Mutating a nanobody against Activating signal cointegrator

The surface this nanobody covers on Activating signal cointegrator is made mostly of strands and loops. It includes a strand near the N-terminus, a pair of phenylalanines and a loop containing two prolines. All structures and outcomes here are inferred by computation, and none is measured.

Target sequence: MTIHIVAIQPDYFQPVLKRERRAVLLNEGDYIKEDFLFIREFVFDDTGKNPPTATGACVAGVITDVYKTGTGDVLLSFDLLFVYSYVLINWGLTRGDLLKLSIYPDFLEELFTAHPHSPVFYAIAYRMIEEADL

Starting nanobody: QVQLQESGGGLVQPGGSLRLSCIASGRIGNNYIVGWFRQVPGKERTFVSGIAQSDDQPYYVNSVKGRFTISRDRAKNTVYLQMNSLKPEDTAVYYCAALNVDTRYAYWGQGTQVTVSS

Co-folded model of the target and the binder:
């Protein structure tokens, strides 16, 4: 099982975060059914003062289908495992608290919504993926 | 790891054009953004344009929209910046960068000088 990490823009990402879309069209890659897909959101600063910045929001899914188009792009279909959005600082939660809460996907969705830039949420998301044993 | 090599800089008159190239040694993952920054002596490096590796969507800062075009040749592992209608304020060292959105680690090129002067 391989973990694929991809980064996409907000207007493509938001329907996936809202559970409205369960597929993404990407460039060709080494995607295989039953691999794990970790989708990151990032933004550009139109002024150029800030570099491209991850919002901290991400979605984790299991690839259920790989459809290769005639142009070499791939349409990936996936089952949604969880959504990840940043909330830790506003709630005062520790890393240990988040580990205790990892079995509650809806609570994790709320937990991760508010603070998209903390790298500690990525560590939690990777642990939840590993514990899912997909 | 990944090394980035820029080319295509030079001296050009106002209104002229240059095409920058950035060739990567090795595979750049789909969690990266490859793009261009520029730096004027004594000032901070600023973002100019980038392209997401996952879906090839281009991005431009406002000061270059309509004048610059970023593109990618996946077969050659190369990102291009076509710079048209160049102005003296575009004079800078241009750096190619590959930014990892997971770790925020970046690979940087050595830079190429672009000078727009009559």
């Amino acid at each position: 099982m391989t973990i694929h990490i991809v980064a996409i823009q907000p207007d493509y990402f938001q329907p996936v975060l809202k559970r409205e879309r369960r597929a993404v069209l990407l460039n060709e890659g080494d995607y295989i059914k039953e691999d794990f897909l970790f989708i990151r959101e990032f933004v550009f600063d139109d002024t150029g003062k800030n570099p491209p910045t991850a919002t901290g929001a991400c979605v984790a899914g299991v690839i259920t289908d790989v459809y290769k188009t005639g142009t070499g792009d791939v349409l990936l279909s996936f089952d949604l495992l969880f959504v990840y959005s940043y909330v830790l600082i506003n709630w005062g939660l520790t890393r240990g608290d988040l580990l205790k809460l990892s079995i509650y996907p809806d609570f994790l969705e709320e937990l991760f919504t508010a603070h998209p830039h903390s790298p500690v949420f990525y560590a939690i998301a990777y642990r939840m993926i590993e514990e899912a044993d997909l | 790891q990944v090394q980035l090599q820029e080319s295509g800089g030079g001296l050009v008159q106002p209104g002229g054009s240059l095409r920058l190239s950035c060739i990567a040694s090795g595979r750049i993952g789909n969690n990266y953004i490859v793009g261009w920054f520029r730096q004027v002596p004594g000032k901070e490096r600023t973002f100019v344009s980038g392209i997401a590796q996952s879906d090839d969507q281009p991005y431009y800062v406002n000061s270059v929209k309509g004048r610059f075009t970023i593109s990618r040749d996946r077969a050659k592992n190369t990102v291009y910046l076509q710079m048209n209608s160049l102005k003296p304020e575009d004079t800078a060292v241009y750096y190619c960068a590959a930014l990892n959105v997971d770790t925020r680690y970046a690979y940087w090129g050595q830079g190429t000088q672009v000078t727009v002067s009559s």

Residues are numbered sequentially along each chain, without an antibody numbering scheme. Mutations are always in the binder. Each variant is built on and compared with the working design, the best so far.

If the starting design acquires N31V/R104Y, which way does binding move? Sharply downward, the prediction says. In CDR1, N31 packs against target I5 and shares a backbone hydrogen bond with it, while R104 in CDR3 only grazes target A54. The variant has no reliable pose, so contacts cannot show which mutation is responsible.

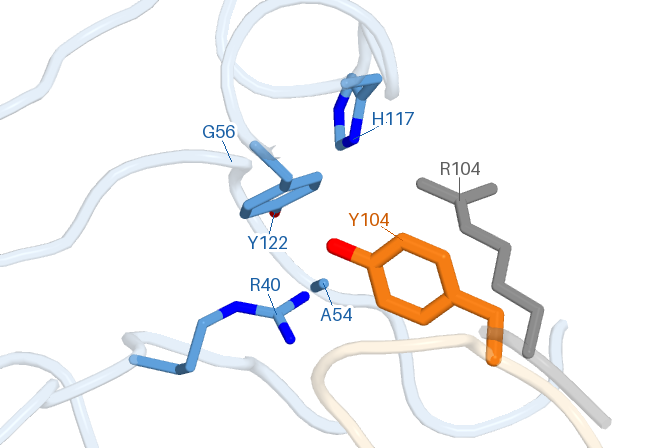
R104Y is laid onto the earlier pose near target R40, A54 and H117, with the old side chain gray, the new one orange and target residues blue. Here and below, any dashes link polar atoms that lie close in one sampled model; the text goes by what most predictions agree on, which may be fewer bonds.

What is the predicted effect of N30S/N31D on binding? Positive. S30 trades asparagine's hydrogen bond to target Y31 for one to the backbone of target I5, and keeps its contacts with V6 and A7. D31 still packs against I5 but loses its backbone bond, while binder V101 gains one with target A54. The pair shares the credit and enters the working design.

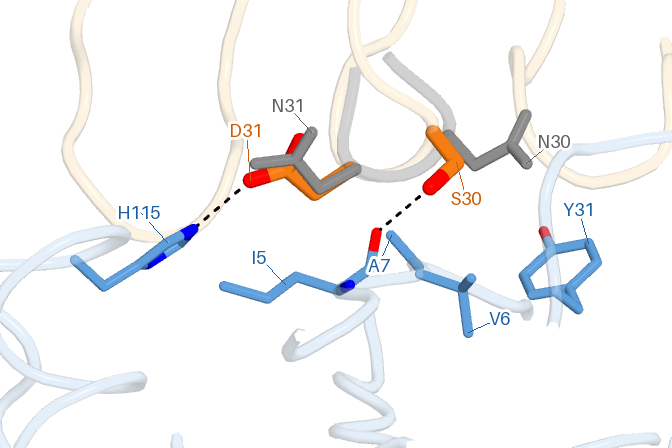
N30S/N31D is shown with target I5, V6, A7, Y31 and H115.

Does S30I leave affinity intact? No, predicted affinity drops steeply. Serine's hydrogen bonds and packing along the target strand vanish, and isoleucine merely brushes target I5 and Y31. A bulky, branched side chain probably keeps the loop from lying close.

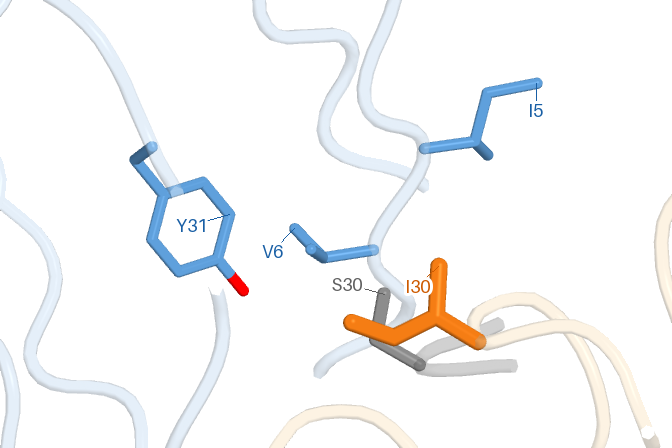
S30I is shown with target I5, V6 and Y31.

Is S54L an improvement over the working design? No, it is modelled as a long step backward. In CDR2, S54 packs against target V6 and hydrogen-bonds to the backbones of A7 and N27. Leucine has no hydroxyl and probably does not fit. The pose shifts, L54 rests on target I5, and binder S30 loses its hold on the strand.

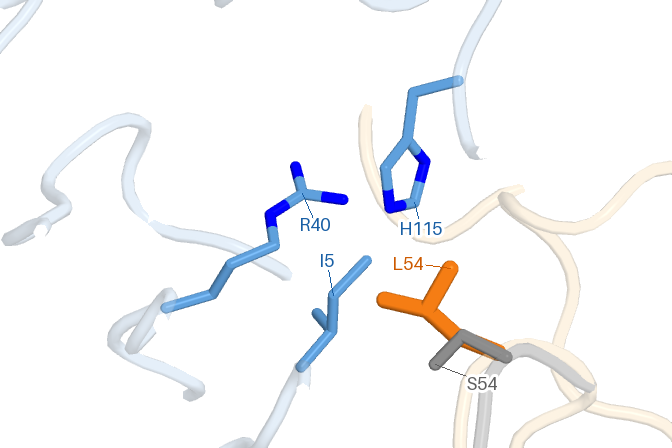
S54L is shown with target I5, R40 and H115, the old binder laid onto the new pose.

Does S30G impair binding? No, predicted binding is about the same, and S30 stays. Glycine gives up the contacts with target I5 and V6 but keeps the backbone bond to A7. A close backbone approach seems to matter more here than the hydroxyl.

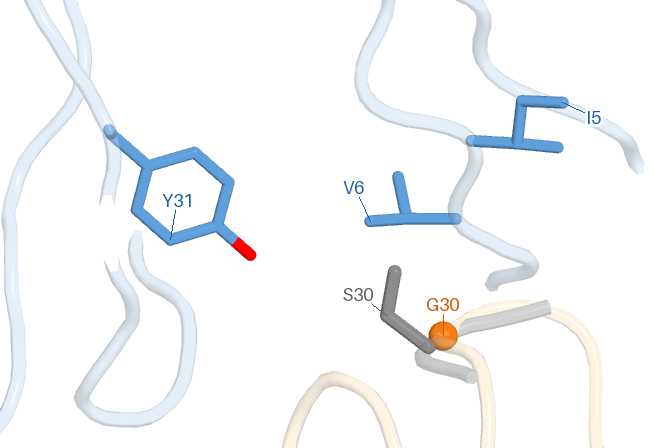
S30G is shown with target I5, V6 and Y31.

Suppose the working design takes on S54K/Y59W: where does binding go? Far downward, most likely. Both CDR2 residues grow, replacing the serine beside target V6 and the tyrosine against target F44, and no credible pose emerges. Crowding at 54 would fit the leucine result, though tryptophan may contribute.

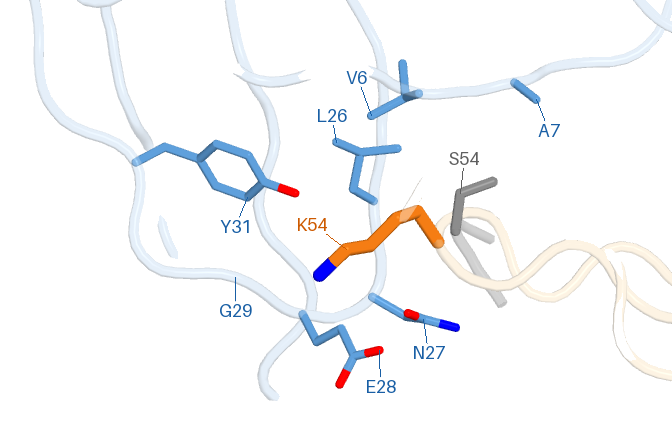
S54K is shown with target V6, A7, L26, N27 and Y31.

What does I33V/D55S do to predicted binding? Neutral. The shorter V33 in CDR1 keeps target F42 and P52 but loses F44, so the hydrophobic contact largely survives. D55 in CDR2 makes only glancing contacts, and serine makes fewer. Neither is kept.

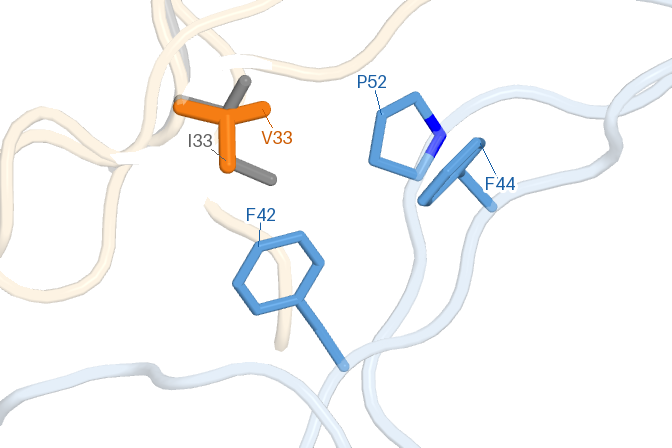
I33V is shown with target F42, F44 and P52.

Does affinity survive D31L? No, computed affinity falls a long way. Leucine still packs against target I5 and adds R40, but binder S30 loses target V6 and A7, and binder Q53 loses its bond to target N27. The larger, nonpolar residue appears to disturb its neighbours' fit.

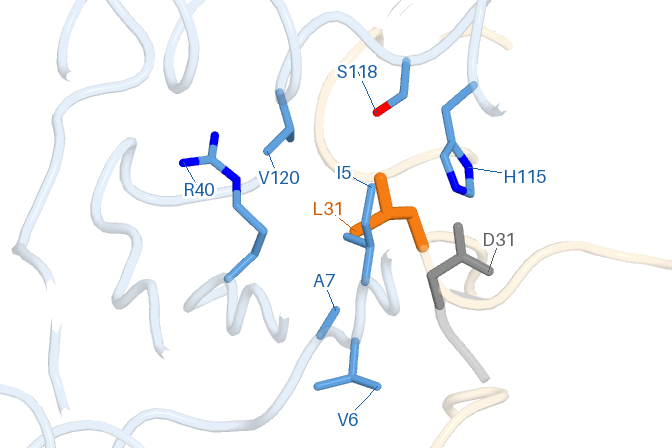
D31L is shown with target I5, V6, A7 and R40.

Does N100L improve on the working design? No, it is predicted to be on par and is left behind. N100 in CDR3 has no steady partner, whereas leucine packs against target H117. Binder D102 loses its salt bridge to target R40, and V101 swaps its backbone bond from target A54 to R40. Gains and losses may cancel.

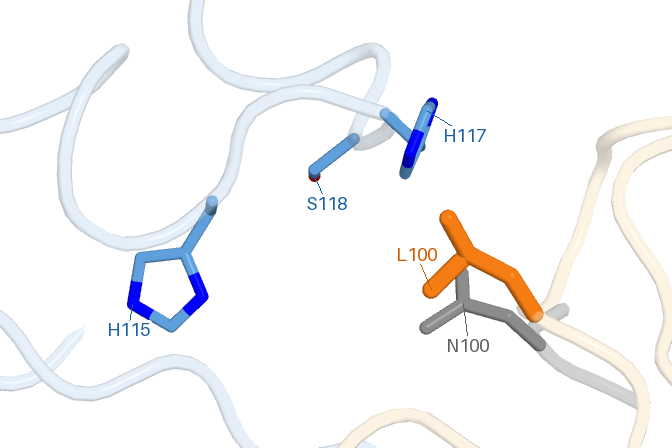
N100L is shown with target H115, H117 and S118.

Is binding impaired by D55N? No, modelled binding improves, and the mutation joins the working design. Aspartate only skims target I8, Y12, L25 and N27, while the neutral amide hydrogen-bonds to target Q9. Binder K65 also gains a salt bridge with target D46. The new bonds or the removal of a charge may explain the gain.

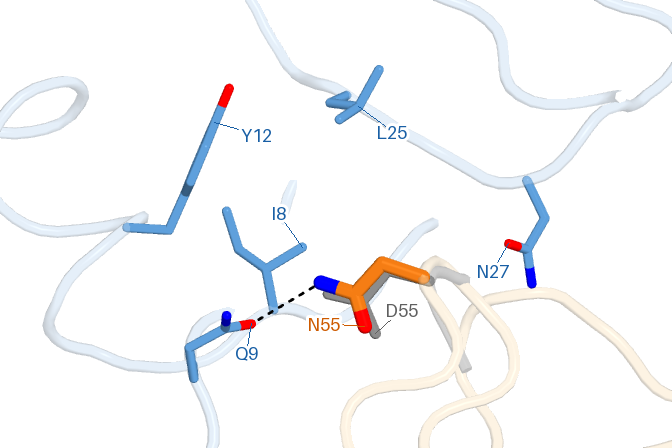
D55N is shown with target I8, Q9, Y12, L25 and N27.

With N55Y/D102V added, which direction does binding take? Downward, by prediction. Y55 packs against target I8 in place of the bond to Q9. V102 in CDR3 still touches target R40 but cannot form aspartate's salt bridge to it or its hydrogen bond to H115. Binder S30 also loses target V6 and A7. Either mutation could be responsible.

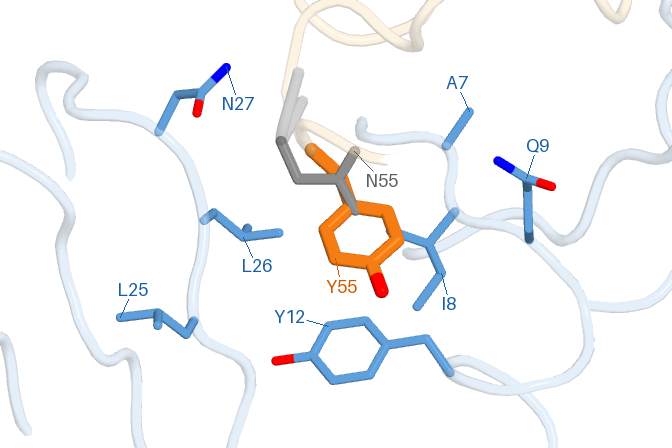
N55Y is shown with target I8, Q9, Y12 and N27.

What effect is D56S/Y59Q expected to have on binding? A strongly negative one. In CDR2, residue 56 loses its hydrogen bond to target N27, and residue 59 keeps target F44 but loses F42. Both now lean on target Q9, whose bond to binder N55 disappears. Disruption of this polar network is a plausible cause.

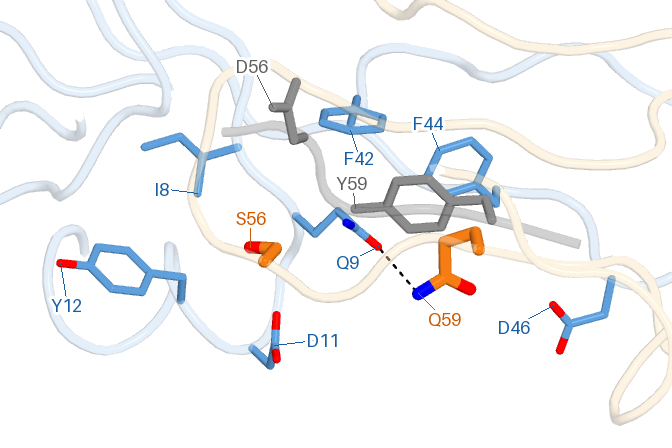
D56S/Y59Q is shown with target Q9, Y12, F42 and F44.

Does I33G/D56L preserve affinity? No, predicted affinity plunges, and no dependable pose remains. Glycine removes the side chain that covers target F42 and P52, and leucine cannot replace aspartate's hydrogen bond to target N27. Either loss might be enough.

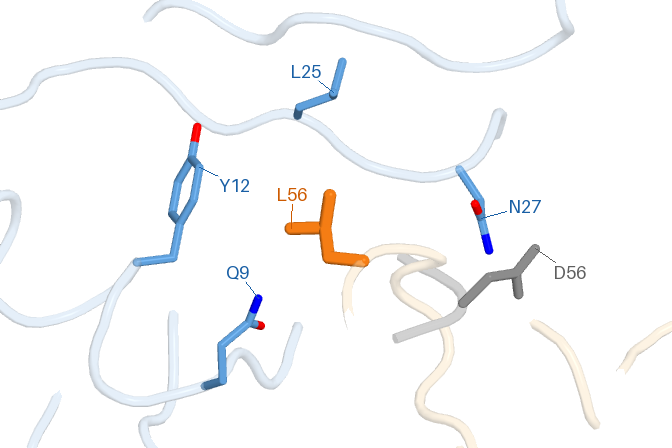
D56L is laid onto the earlier pose near target Q9, Y12, L25 and N27.

Is the D102N variant a better binder? No, the model puts it about level, so D102 stays. Asparagine gives up the salt bridge with target R40 and the contacts with H115, but still packs against R40 and hydrogen-bonds to it. The charge itself seems dispensable.

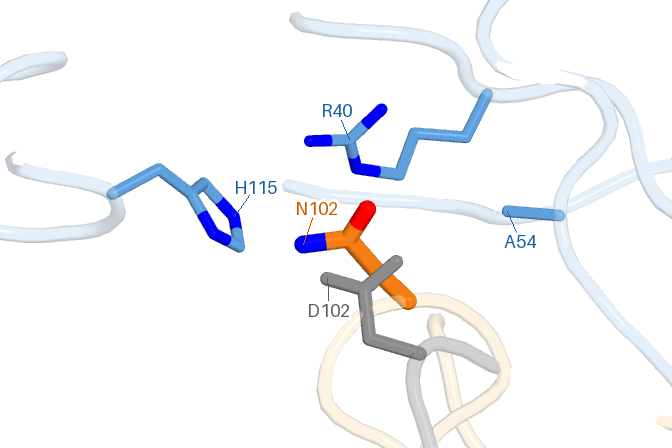
D102N is shown with target R40, A54 and H115.

Does Q53E/Y59S harm binding? No, predicted binding improves, and both CDR2 mutations are carried forward. E53 keeps glutamine's backbone bond to target N27, while S59 keeps target F44 and releases F42. Binder S30 regains its bond to target I5, D31 bonds to target H115, and framework T46 meets target G48. The bonds from binder N55 to target Q9 and binder K65 to target D46 go, so neither seems essential. The gain may reflect a resettled interface, and neither mutation can claim it alone.

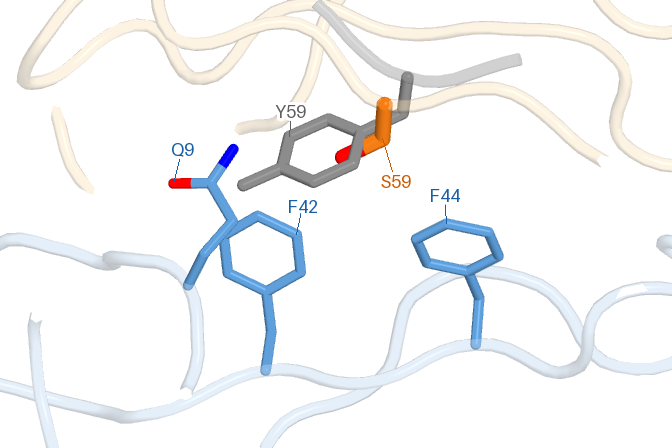
Y59S is shown with target Q9, F42 and F44.

If S30L/S59L goes into the working design, how does binding respond? It most likely falls sharply. L30 keeps target V6 and A7 and adds Y31, but loses the bond to I5. L59 reaches both target F42 and F44, while binder Q57 loses its bond to target Q9. Bulk at 30 is a suspect, as with isoleucine, but the two effects cannot be separated.

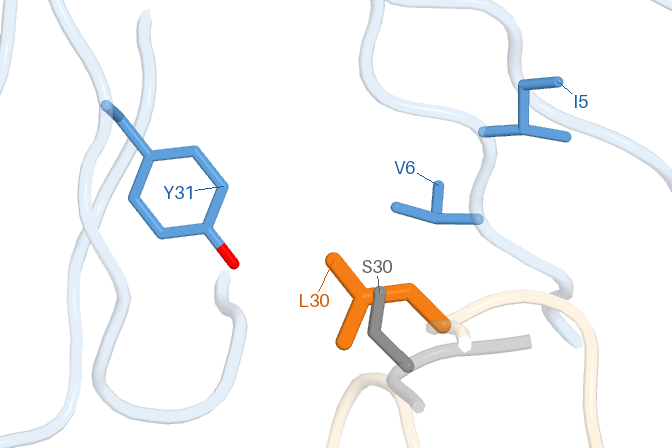
S30L is shown with target I5, V6 and Y31.

What is the computed effect of N55L/V101R? Heavily negative, with no trustworthy pose. N55 rests on target L26 in the working design, and V101 in CDR3 nestles among target A7, F42, T53 and A54. A long, charged arginine probably suits that largely nonpolar niche poorly, though leucine may share the blame.

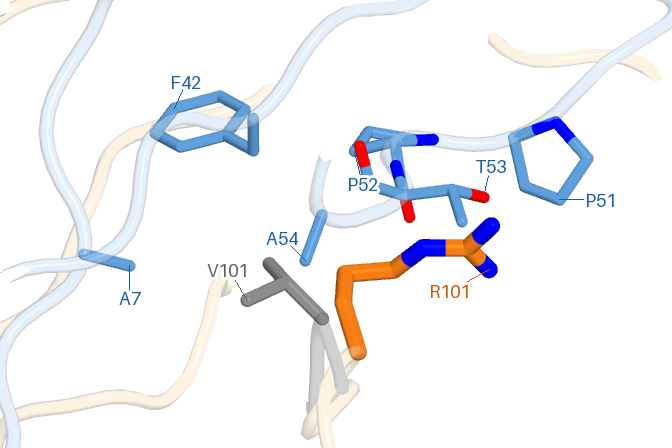
V101R is laid onto the earlier pose near target A7, F42, T53 and A54.

Does N55L/L99M keep affinity intact? No, predicted affinity drops. L55 adds target Y12 to its contact with L26, and residue 99 in CDR3 moves from target P52 to P51. Framework R74 loses its hydrogen bond to target N27, which may offset the added packing. Since N55L retains a pose here, V101R looks the likelier reason the previous variant has none.

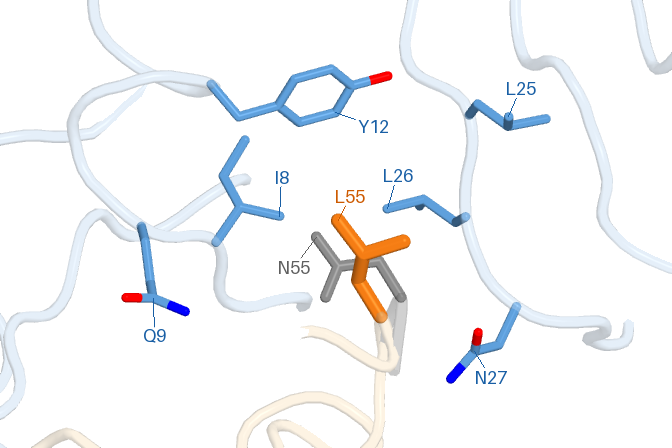
N55L is shown with target Y12, L25, L26 and N27.

The best design overall carries N30S/N31D/Q53E/D55N/Y59S. It has a confidently modelled interface and is predicted to bind far better than the start.

Final nanobody: QVQLQESGGGLVQPGGSLRLSCIASGRIGSDYIVGWFRQVPGKERTFVSGIAESNDQPSYVNSVKGRFTISRDRAKNTVYLQMNSLKPEDTAVYYCAALNVDTRYAYWGQGTQVTVSS

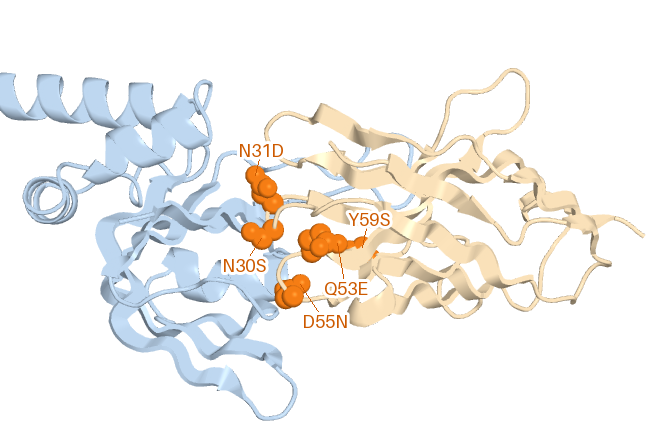
The final complex has the target in pale blue, the binder in pale orange and the side chains that differ from the start as orange spheres.

The predictions favor a binder that lies close along the target strand from I5 to A7. That means serine or glycine at binder position 30, a short polar residue such as aspartate at 31, and serine at 54. Target N27 takes hydrogen bonds from binder positions 53, 54, 56 and 74. Asparagine is favored at 55 and aspartate is worth keeping at 56, while E53 and S59 are supported only as a pair.

Nonpolar contacts carry the rest of the modelled interface. Isoleucine or valine at binder position 33 covers target F42 and P52, and valine at 101 sits between target A7, F42 and A54. Binder F37, F47 and L99 meet the target's proline loop, although the two phenylalanines are never varied. Facing target R40, either aspartate or asparagine serves at 102.

The predictions argue most clearly against bulky hydrophobic residues at 30, 31 and 54. On evidence from paired mutations only, they also discourage large side chains at 55, glycine at 33 and arginine at 101. On this surface, extra packing does not appear to pay when it pulls the loops away from their backbone hydrogen bonds.